The target was a putative nickel-responsive regulator from Methanococcus maripaludis, with the sequence: MVDMDRISISLPTNLLAEFDEIIEERGYASRSEAIRDSIRDYLIKHKWIHSLEGERAGTISIIYDHHSTDVMEKLTNIQHDYEKLIVATIHMHLDHDHCMEVVLVKGDAGEIKELTDKLTSQKGVKQVKLTVMVPGGNIPQ

The starting design was a 72-residue minibinder, with the sequence: GAVARAKLREVERFQRLVRELRRLLTATIAQLLREGRPGHTPEFLAELYNVLFAIAYEVMRDHMLEKVRQIQ

Backbone model:
Amino acid sequence: MVDMDRISISLPTNLLAEFDEIIEERGYASRSEAIRDSIRDYLIKHKWIHSLEGERAGTISIIYDHHSTDVMEKLTNIQHDYEKLIVATIHMHLDHDHCMEVVLVKGDAGEIKELTDKLTSQKGVKQVKLTVMVPGGNIPQ
Amino acid sequence: GAVARAKLREVERFQRLVRELRRLLTATIAQLLREGRPGHTPEFLAELYNVLFAIAYEVMRDHMLEKVRQIQ
């Protein structure tokens, strides 16, 4: 921690022009204020993306083409391999061609990432969305 | 018109899916209550219901809107 540090940066002219437009639109008092907010947002995002330690609760949403060969069996087998993480599963037919599964998970963050990656790699899977909550503040969304 | 009827059918399918979602979530919560695992308090299960419904609803809504957008 220090009160303030000074740095000098070079930015492409077009990038700075676009940034200045947003600074004015949002009512920032200075470029420095806007840059500090941008850095804070980047750091928050970075910590979220790379914080894979400890217990997490979350959801994995899956849309898949149920006509695809063996996709349902493959997804079921993967979930069985990780069943200790799974609190609940909701399965619905969305239309003639597509199913949705929403899997509530709780457990080790690294294992949840492994499960999500394996589900994402299956042929016939159209969409996978992981929403992860950190302990002590975020209820699953 | 045929286009309008097709879009209405997708909205009606979505409404049926929302009703089925509520039924499935209610059954799931009831099962978890019967199992009685530590930590599955009524407060936790009520929040579980809300979270699962919100996420599933969003996925279903986005899917329906995409299908409607493709109807010409």
């Amino acid at each position: 921690m220090v009160d303030m540090d000074r740095i000098s940066i070079s930015l492409p002219t077009n990038l700075l022009a676009e940034f200045d437009e947003i600074i004015e639109e949002r009512g920032y008092a200075s470029r420095s204020e806007a840059i500090r907010d941008s850095i804070r947002d980047y750091l928050i995002k970075h910590k979220w993306i790379h914080s894979l330690e400890g217990e997490r609760a979350g959801t994995i949403s899956i849309i898949y083409d149920h006509h695809s060969t063996d996709v349902m069996e493959k997804l079921t087998n993967i979930q069985h391999d990780y069943e200790k993480l799974i609190v609940a599963t909701i399965h619905m037919h969305l239309d003639h061609d597509h199913c949705m599964e929403v899997v509530l998970v709780k457990g080790d963050a690294g294992e949840i990432k492994e499960l999500t990656d394996k589900l994402t790699s299956q042929k016939g899977v159209k969409q996978v969305k992981l929403t992860v909550m950190v302990p002590g503040g975020n209820i699953p969304q | 018109g045929a286009v309008a009827r097709a879009k209405l059918r997708e909205v009606e399918r979505f409404q049926r899916l929302v009703r089925e979602l509520r039924r499935l979530l209610t059954a799931t919560i009831a099962q978890l209550l019967r199992e009685g695992r530590p930590g599955h308090t009524p407060e936790f299960l009520a929040e579980l219901y809300n979270v699962l419904f919100a996420i599933a609803y969003e996925v279903m809504r986005d899917h329906m809107l995409e299908k409607v957008r493709q109807i010409q």

The site lay across the target's β-strands, where Ile63, Ile90, Met92, Leu94, Met100 and Leu104 formed a hydrophobic surface flanked by the charges of Asp95 and Lys129. The binder covered it with two helices. All structures and binding changes described here were computed rather than measured. Each design was made from, and compared with, the best one so far, termed the reference.

The first design carried L21V, shortening a helix 1 leucine that rested on target Met92. Binding was predicted to deteriorate sharply relative to the reference. The variant could not be placed reliably on the target, so its contacts were unknown, but the shorter, β-branched valine plausibly failed to reach the hydrophobic surface.

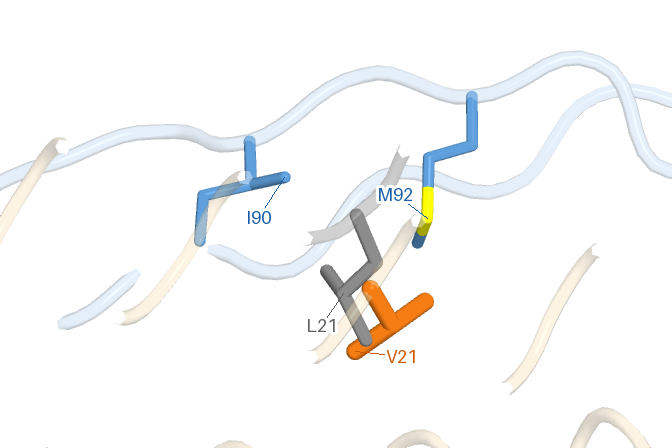
L21V beside target Ile90 and Met92, with the old side chain in gray, the new one in orange and target residues in blue. Here and below, any dashes link polar atoms that lie close in one sampled model; some don't hold up in repeat predictions, and the text doesn't count them.

The mutation V59W enlarged a helix 2 valine that touched target Ile63 and Met100. In short, the prediction was weaker binding. No dependable arrangement of the complex emerged, and the indole ring may have been too large for the space that valine occupied.

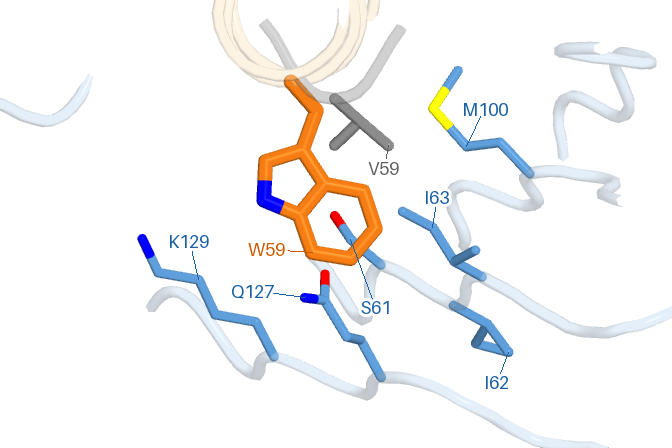
V59W with target Ser61, Ile63, Met100, Gln127 and Lys129.

In helix 1, L24W replaced a leucine lying against target Ile90 and Met92. The predicted outcome was, in a word, worse, and the starting design remained the reference. The binder's position was again uncertain; one possibility was that tryptophan held the helix away from the strands.

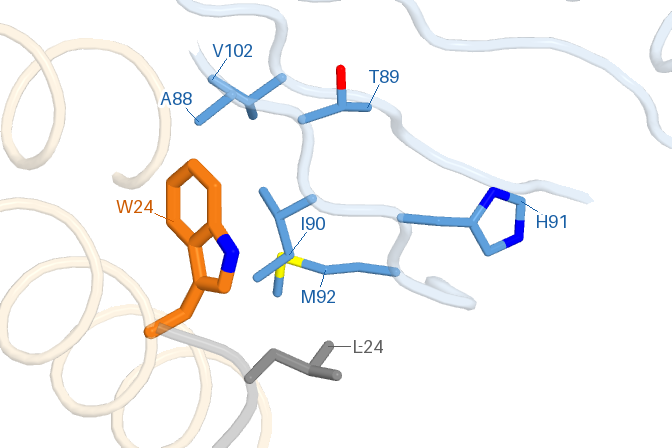
L24W with target Ala88, Ile90, Met92 and Val102.

The next design combined L17N and I55A. Binder Leu17, in helix 1, had contacted target Met92 and Leu94, while Ile55, in helix 2, had contacted target Thr59. Predicted binding improved greatly, and this design became the reference. Asn17 kept both of the leucine's partners and added a hydrogen bond to the backbone of target Leu94, whereas Ala55 lay against target Thr131. Elsewhere, binder Phe44 gained target Ala57 and Met133, and binder Val51 gained Thr131, although binder Val59 lost target Met100 and binder Met60 lost Met92. The amide may have anchored helix 1 to the strand, and the smaller alanine may have let helix 2 settle differently. Neither mutation was examined alone, so the gain belonged to the pair.

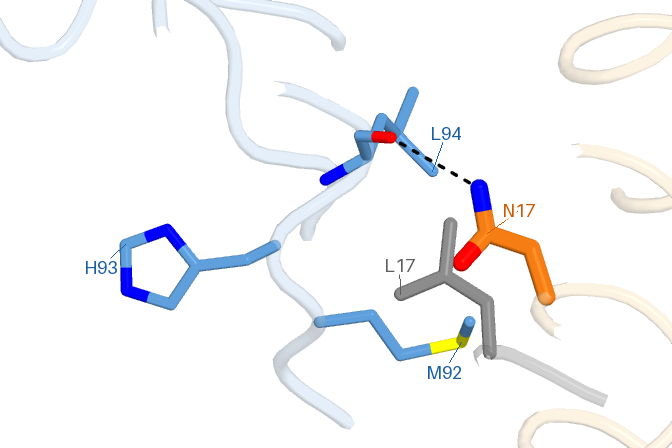
L17N with target Met92, His93 and Leu94.

The mutation L52K put a charge into helix 2, at a leucine that contacted target Thr59, Ile90, Val102 and Leu104. Put briefly, binding was expected to be worse. Lys52 touched target Gly58, Thr59 and Leu104 but neither Ile90 nor Val102, and binder Ala56 parted from target Met100. The likely cost was the partial burial of an ammonium group on a surface offering it no acidic partner.

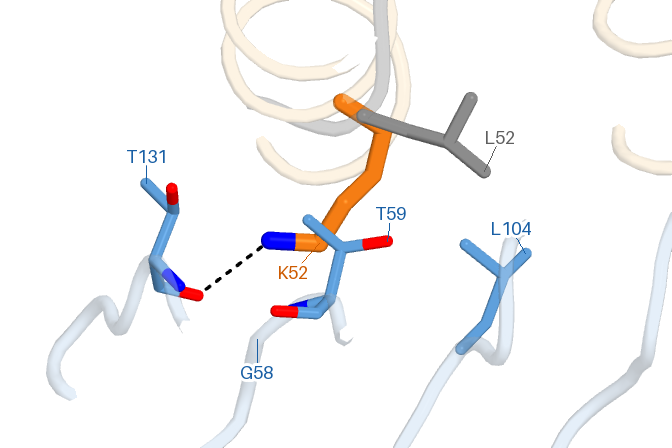
L52K with target Gly58, Thr59, Leu104 and Thr131, the earlier binder superimposed on the new pose.

One turn further along helix 2, A56V enlarged an alanine that touched target Met100. The computed effect was best summarized as neutral, and the mutation was not retained. Val56 reached target Val102 as well as Met100, and binder Met60 regained target Met92. However, binder Asn17 no longer packed against target Met92 and Leu94, and binder Val51 lost target Thr131. Packing gained in one place appeared to be offset in others.

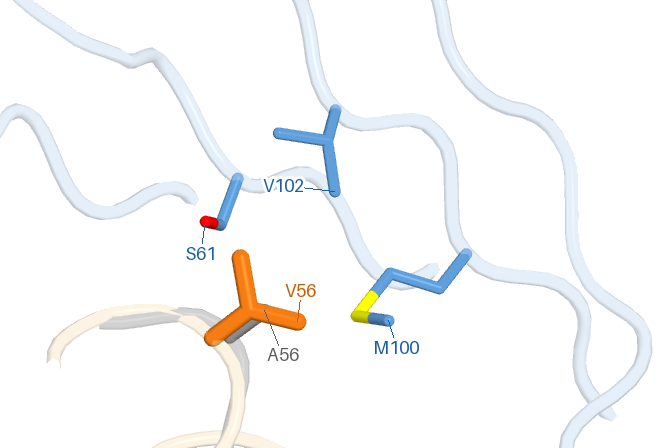
A56V with target Ser61, Met100 and Val102.

With L52Q, an uncharged amide replaced the binder leucine that met target Thr59, Ile90, Val102 and Leu104. Predicted binding held steady, leaving the reference unchanged. Gln52 preserved all of these contacts except the one with Ile90. Taken with the lysine variant, this suggested that the position tolerated polarity more readily than a positive charge, and that leucine itself was dispensable.

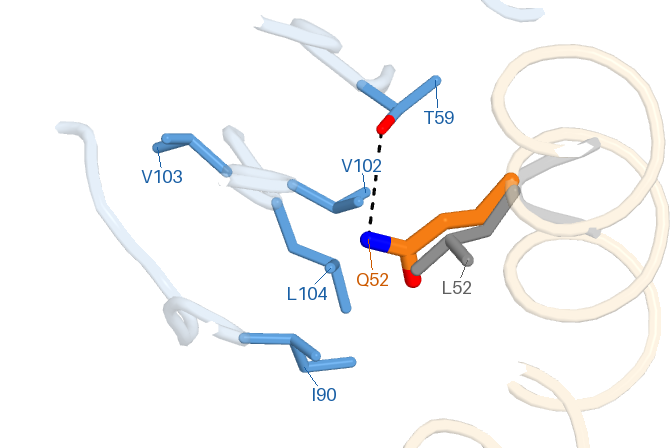
L52Q with target Thr59, Ile90, Val102 and Leu104.

The mutation N17H exchanged the binder asparagine that touched target Met92 and Leu94 and hydrogen-bonded to the Leu94 backbone. In brief, the prediction pointed to poorer binding. His17 kept all of these interactions, while binder Met60 gained target Met92 and binder Arg13 lost target Asp95. The contacts did not clearly explain the decline. The larger ring may have displaced the helix a little, and the hydrogen bond alone was apparently not enough.

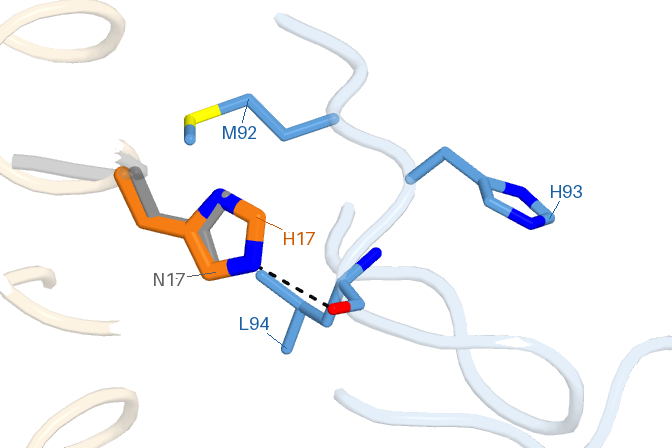
N17H with target Met92, His93 and Leu94.

In L21F, an aromatic ring replaced the helix 1 leucine whose only partner was target Met92. In a word, modelled binding was better, and the design became the reference, now carrying L17N, L21F and I55A. Phe21 spanned target Ile90, Met92, Met100 and Val102, probably filling a hydrophobic patch that leucine only partly covered. This reading also fitted the valine variant, since the ranking at this position rose with size from valine through leucine to phenylalanine.

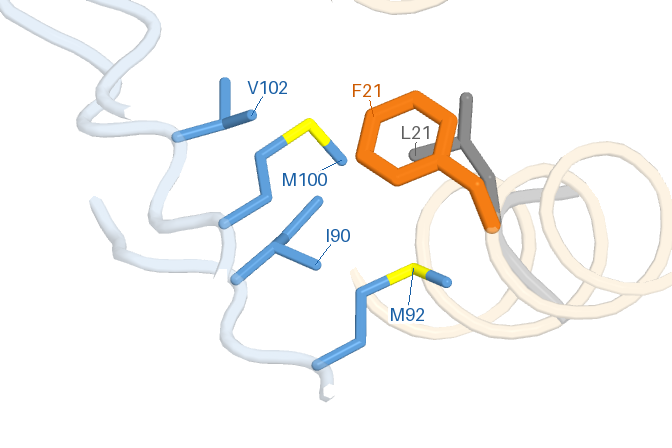
L21F with target Ile90, Met92, Met100 and Val102.

The mutation E47A truncated a helix 2 glutamate that lay against target Met133. Binding was predicted to stay level with the reference, and glutamate was kept. Ala47 only grazed the methionine, which implied that neither this contact nor the negative charge contributed much.

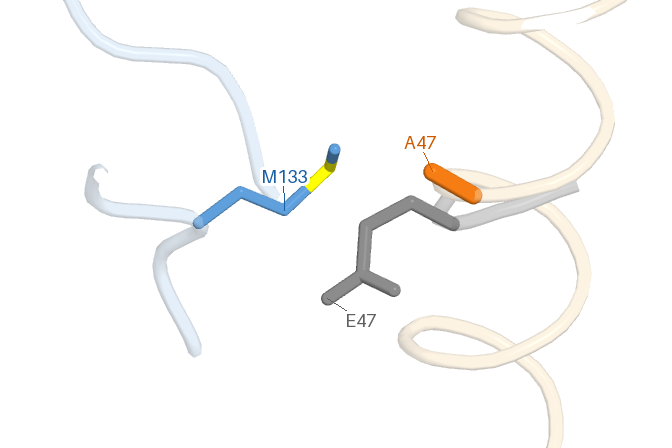
E47A beside target Met133.

In E47N, the same binder glutamate, next to target Met133, became a shorter, neutral amide. The prediction amounted to no change, and the reference stood. Asn47 maintained the contact with the methionine, as might be anticipated for an interaction that did not rely on charge.

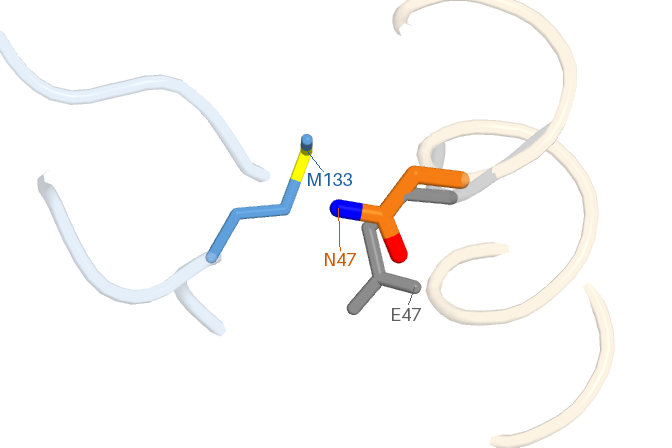
E47N beside target Met133.

The mutation R61D reversed the charge of a helix 2 arginine that had no consistent contact with the target. Its computed effect was neutral, and it was not carried forward. Asp61 sat near the similarly charged target Glu25. Any repulsion was apparently minor, perhaps because solvent screened the pair outside the packed interface.

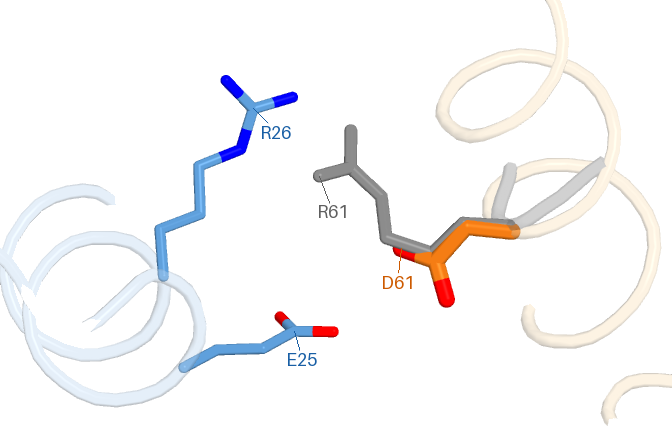
R61D with target Glu25 and Arg26.

V59W was then introduced into the current reference, in which binder Val59 contacted target Ser61, Ile63 and Lys129. Predicted binding deteriorated severely. Trp59 retained those partners, added target Gln127 and Val128, and formed a hydrogen bond with Gln127. At the same time, binder Thr28 lost target Ile90, and binder Val51 and Ala55 both lost target Thr131. The bulky ring seemed to make its local contacts at the expense of the seating of both helices, consistent with its poor showing in the starting design.

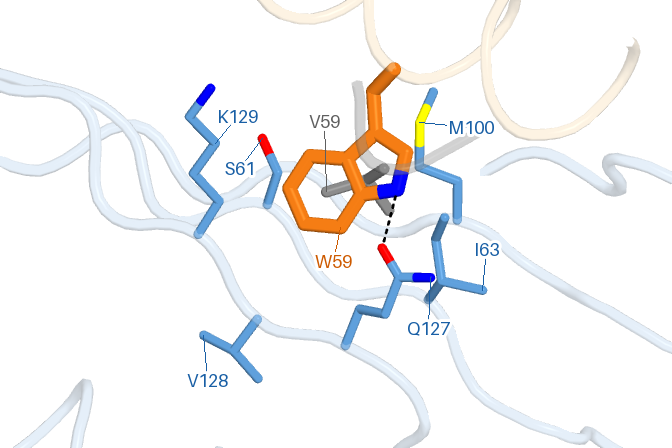
V59W with target Ser61, Ile63, Gln127, Val128 and Lys129.

With E47V, a small hydrophobic residue replaced the binder glutamate adjoining target Met133. In short, no change in binding was expected, and the reference was retained. Val47 also rested on the methionine, but a nonpolar partner brought no evident benefit, possibly because the contact was peripheral.

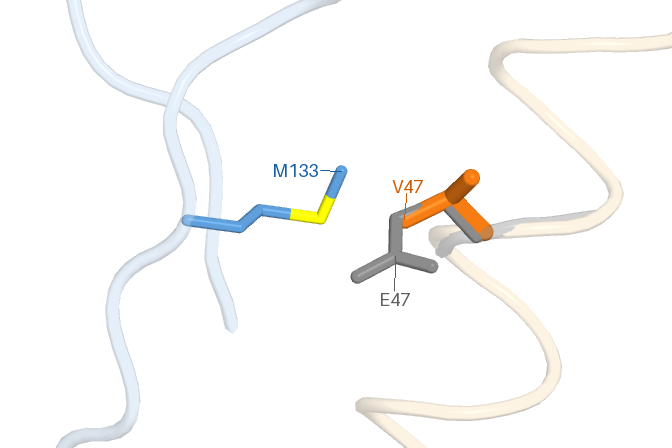
E47V beside target Met133.

The mutation L52A removed most of the helix 2 leucine, which in this reference touched target Thr59, Val102 and Leu104. The predicted result was, simply, better, and the design became the reference. Ala52 made only marginal contact with target Thr59 and Leu104, and binder Ala55 lost target Thr131, so the contacts did not account for the gain. A small residue that favors helices may have eased crowding against the strands without burying a charge. That interpretation agreed with the tolerance of glutamine and the penalty for lysine, although both had been assessed before binder Phe21 was present.

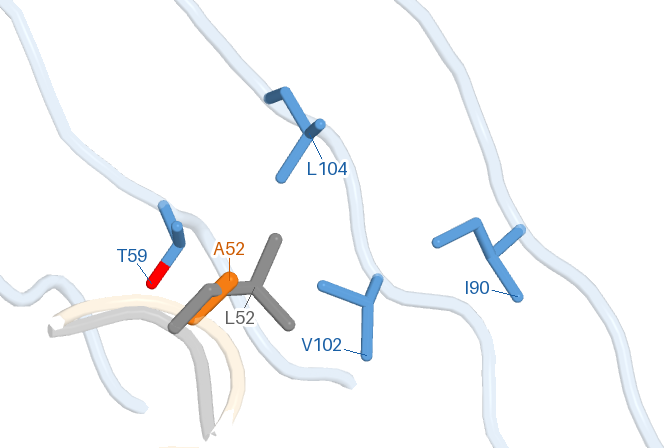
L52A with target Thr59, Ile90, Val102 and Leu104.

On this background, E47R reversed the charge of the binder glutamate in contact with target Met133. Modelled binding held steady against the reference, and the mutation was not kept. Arg47 touched target Met133 and Gly137 and hydrogen-bonded to the backbone of Val134. These added interactions around a target loop may have been too exposed or mobile to matter.

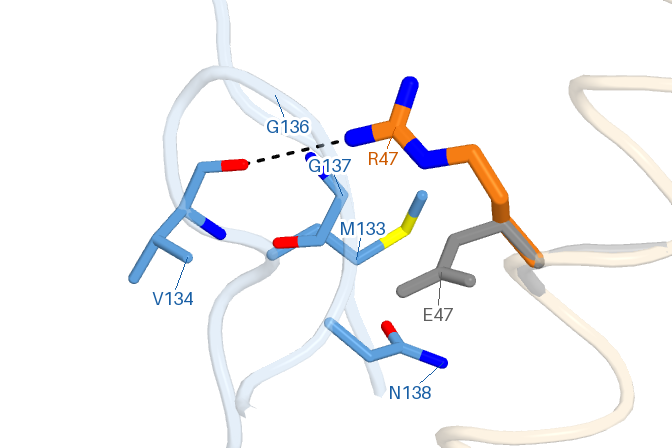
E47R with target Met133, Val134 and Gly137, the earlier binder superimposed on the new pose.

The mutation E47D shortened the binder glutamate beside target Met133 while preserving its charge. Put briefly, binding was expected to be unchanged, and the reference stayed in place. Asp47 scarcely reached the methionine. Like the other substitutions there, it suggested that position 47 was largely indifferent to length and charge.

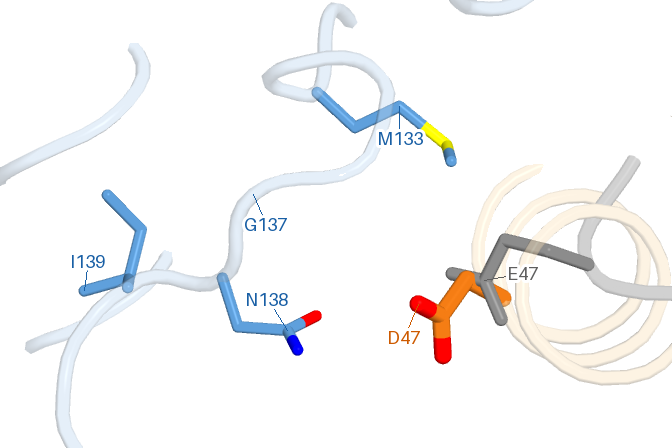
E47D with target Met133, Gly137, Asn138 and Ile139.

The best design overall carried L17N, L21F, L52A and I55A. It was predicted to bind far better than the starting design, its interface was modelled with confidence, and its sequence was: GAVARAKLREVERFQRNVREFRRLLTATIAQLLREGRPGHTPEFLAELYNVAFAAAYEVMRDHMLEKVRQIQ

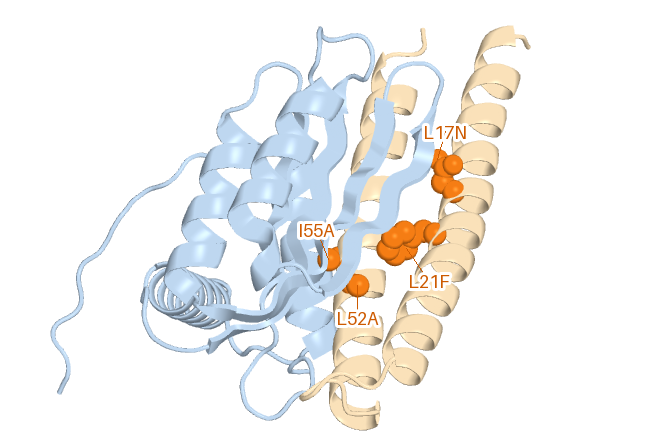
The whole final complex, with the target in pale blue, the binder in pale orange and the side chains that differ from the starting design as orange spheres.

Taken together, the predictions favored a binder that covered the target's hydrophobic strands with side chains of closely matched size. On helix 1, they favored phenylalanine at position 21, reaching target Ile90, Met92, Met100 and Val102, with binder Leu24 and Leu25 alongside. At position 17, asparagine hydrogen-bonded to the target Leu94 backbone ranked above histidine, although its advantage over leucine was seen only together with I55A. On helix 2, the preference was for small residues facing the strands: alanine at 52, alanine at 55 as part of that pair, alanine or valine at 56, and valine at 59.

Binder Phe44, Leu48, Val51 and Met60 extended the nonpolar contact. Polar links joined binder Glu58 to target Lys129, and binder His63 and Lys67 to target Asp95, but none of these binder positions was varied. Positions 47 and 61 accepted every substitution examined without predicted benefit. The predictions disfavored valine at 21, tryptophan at 24 or 59, and lysine at 52, and they gave no reward for extra local contacts that came with a looser fit elsewhere.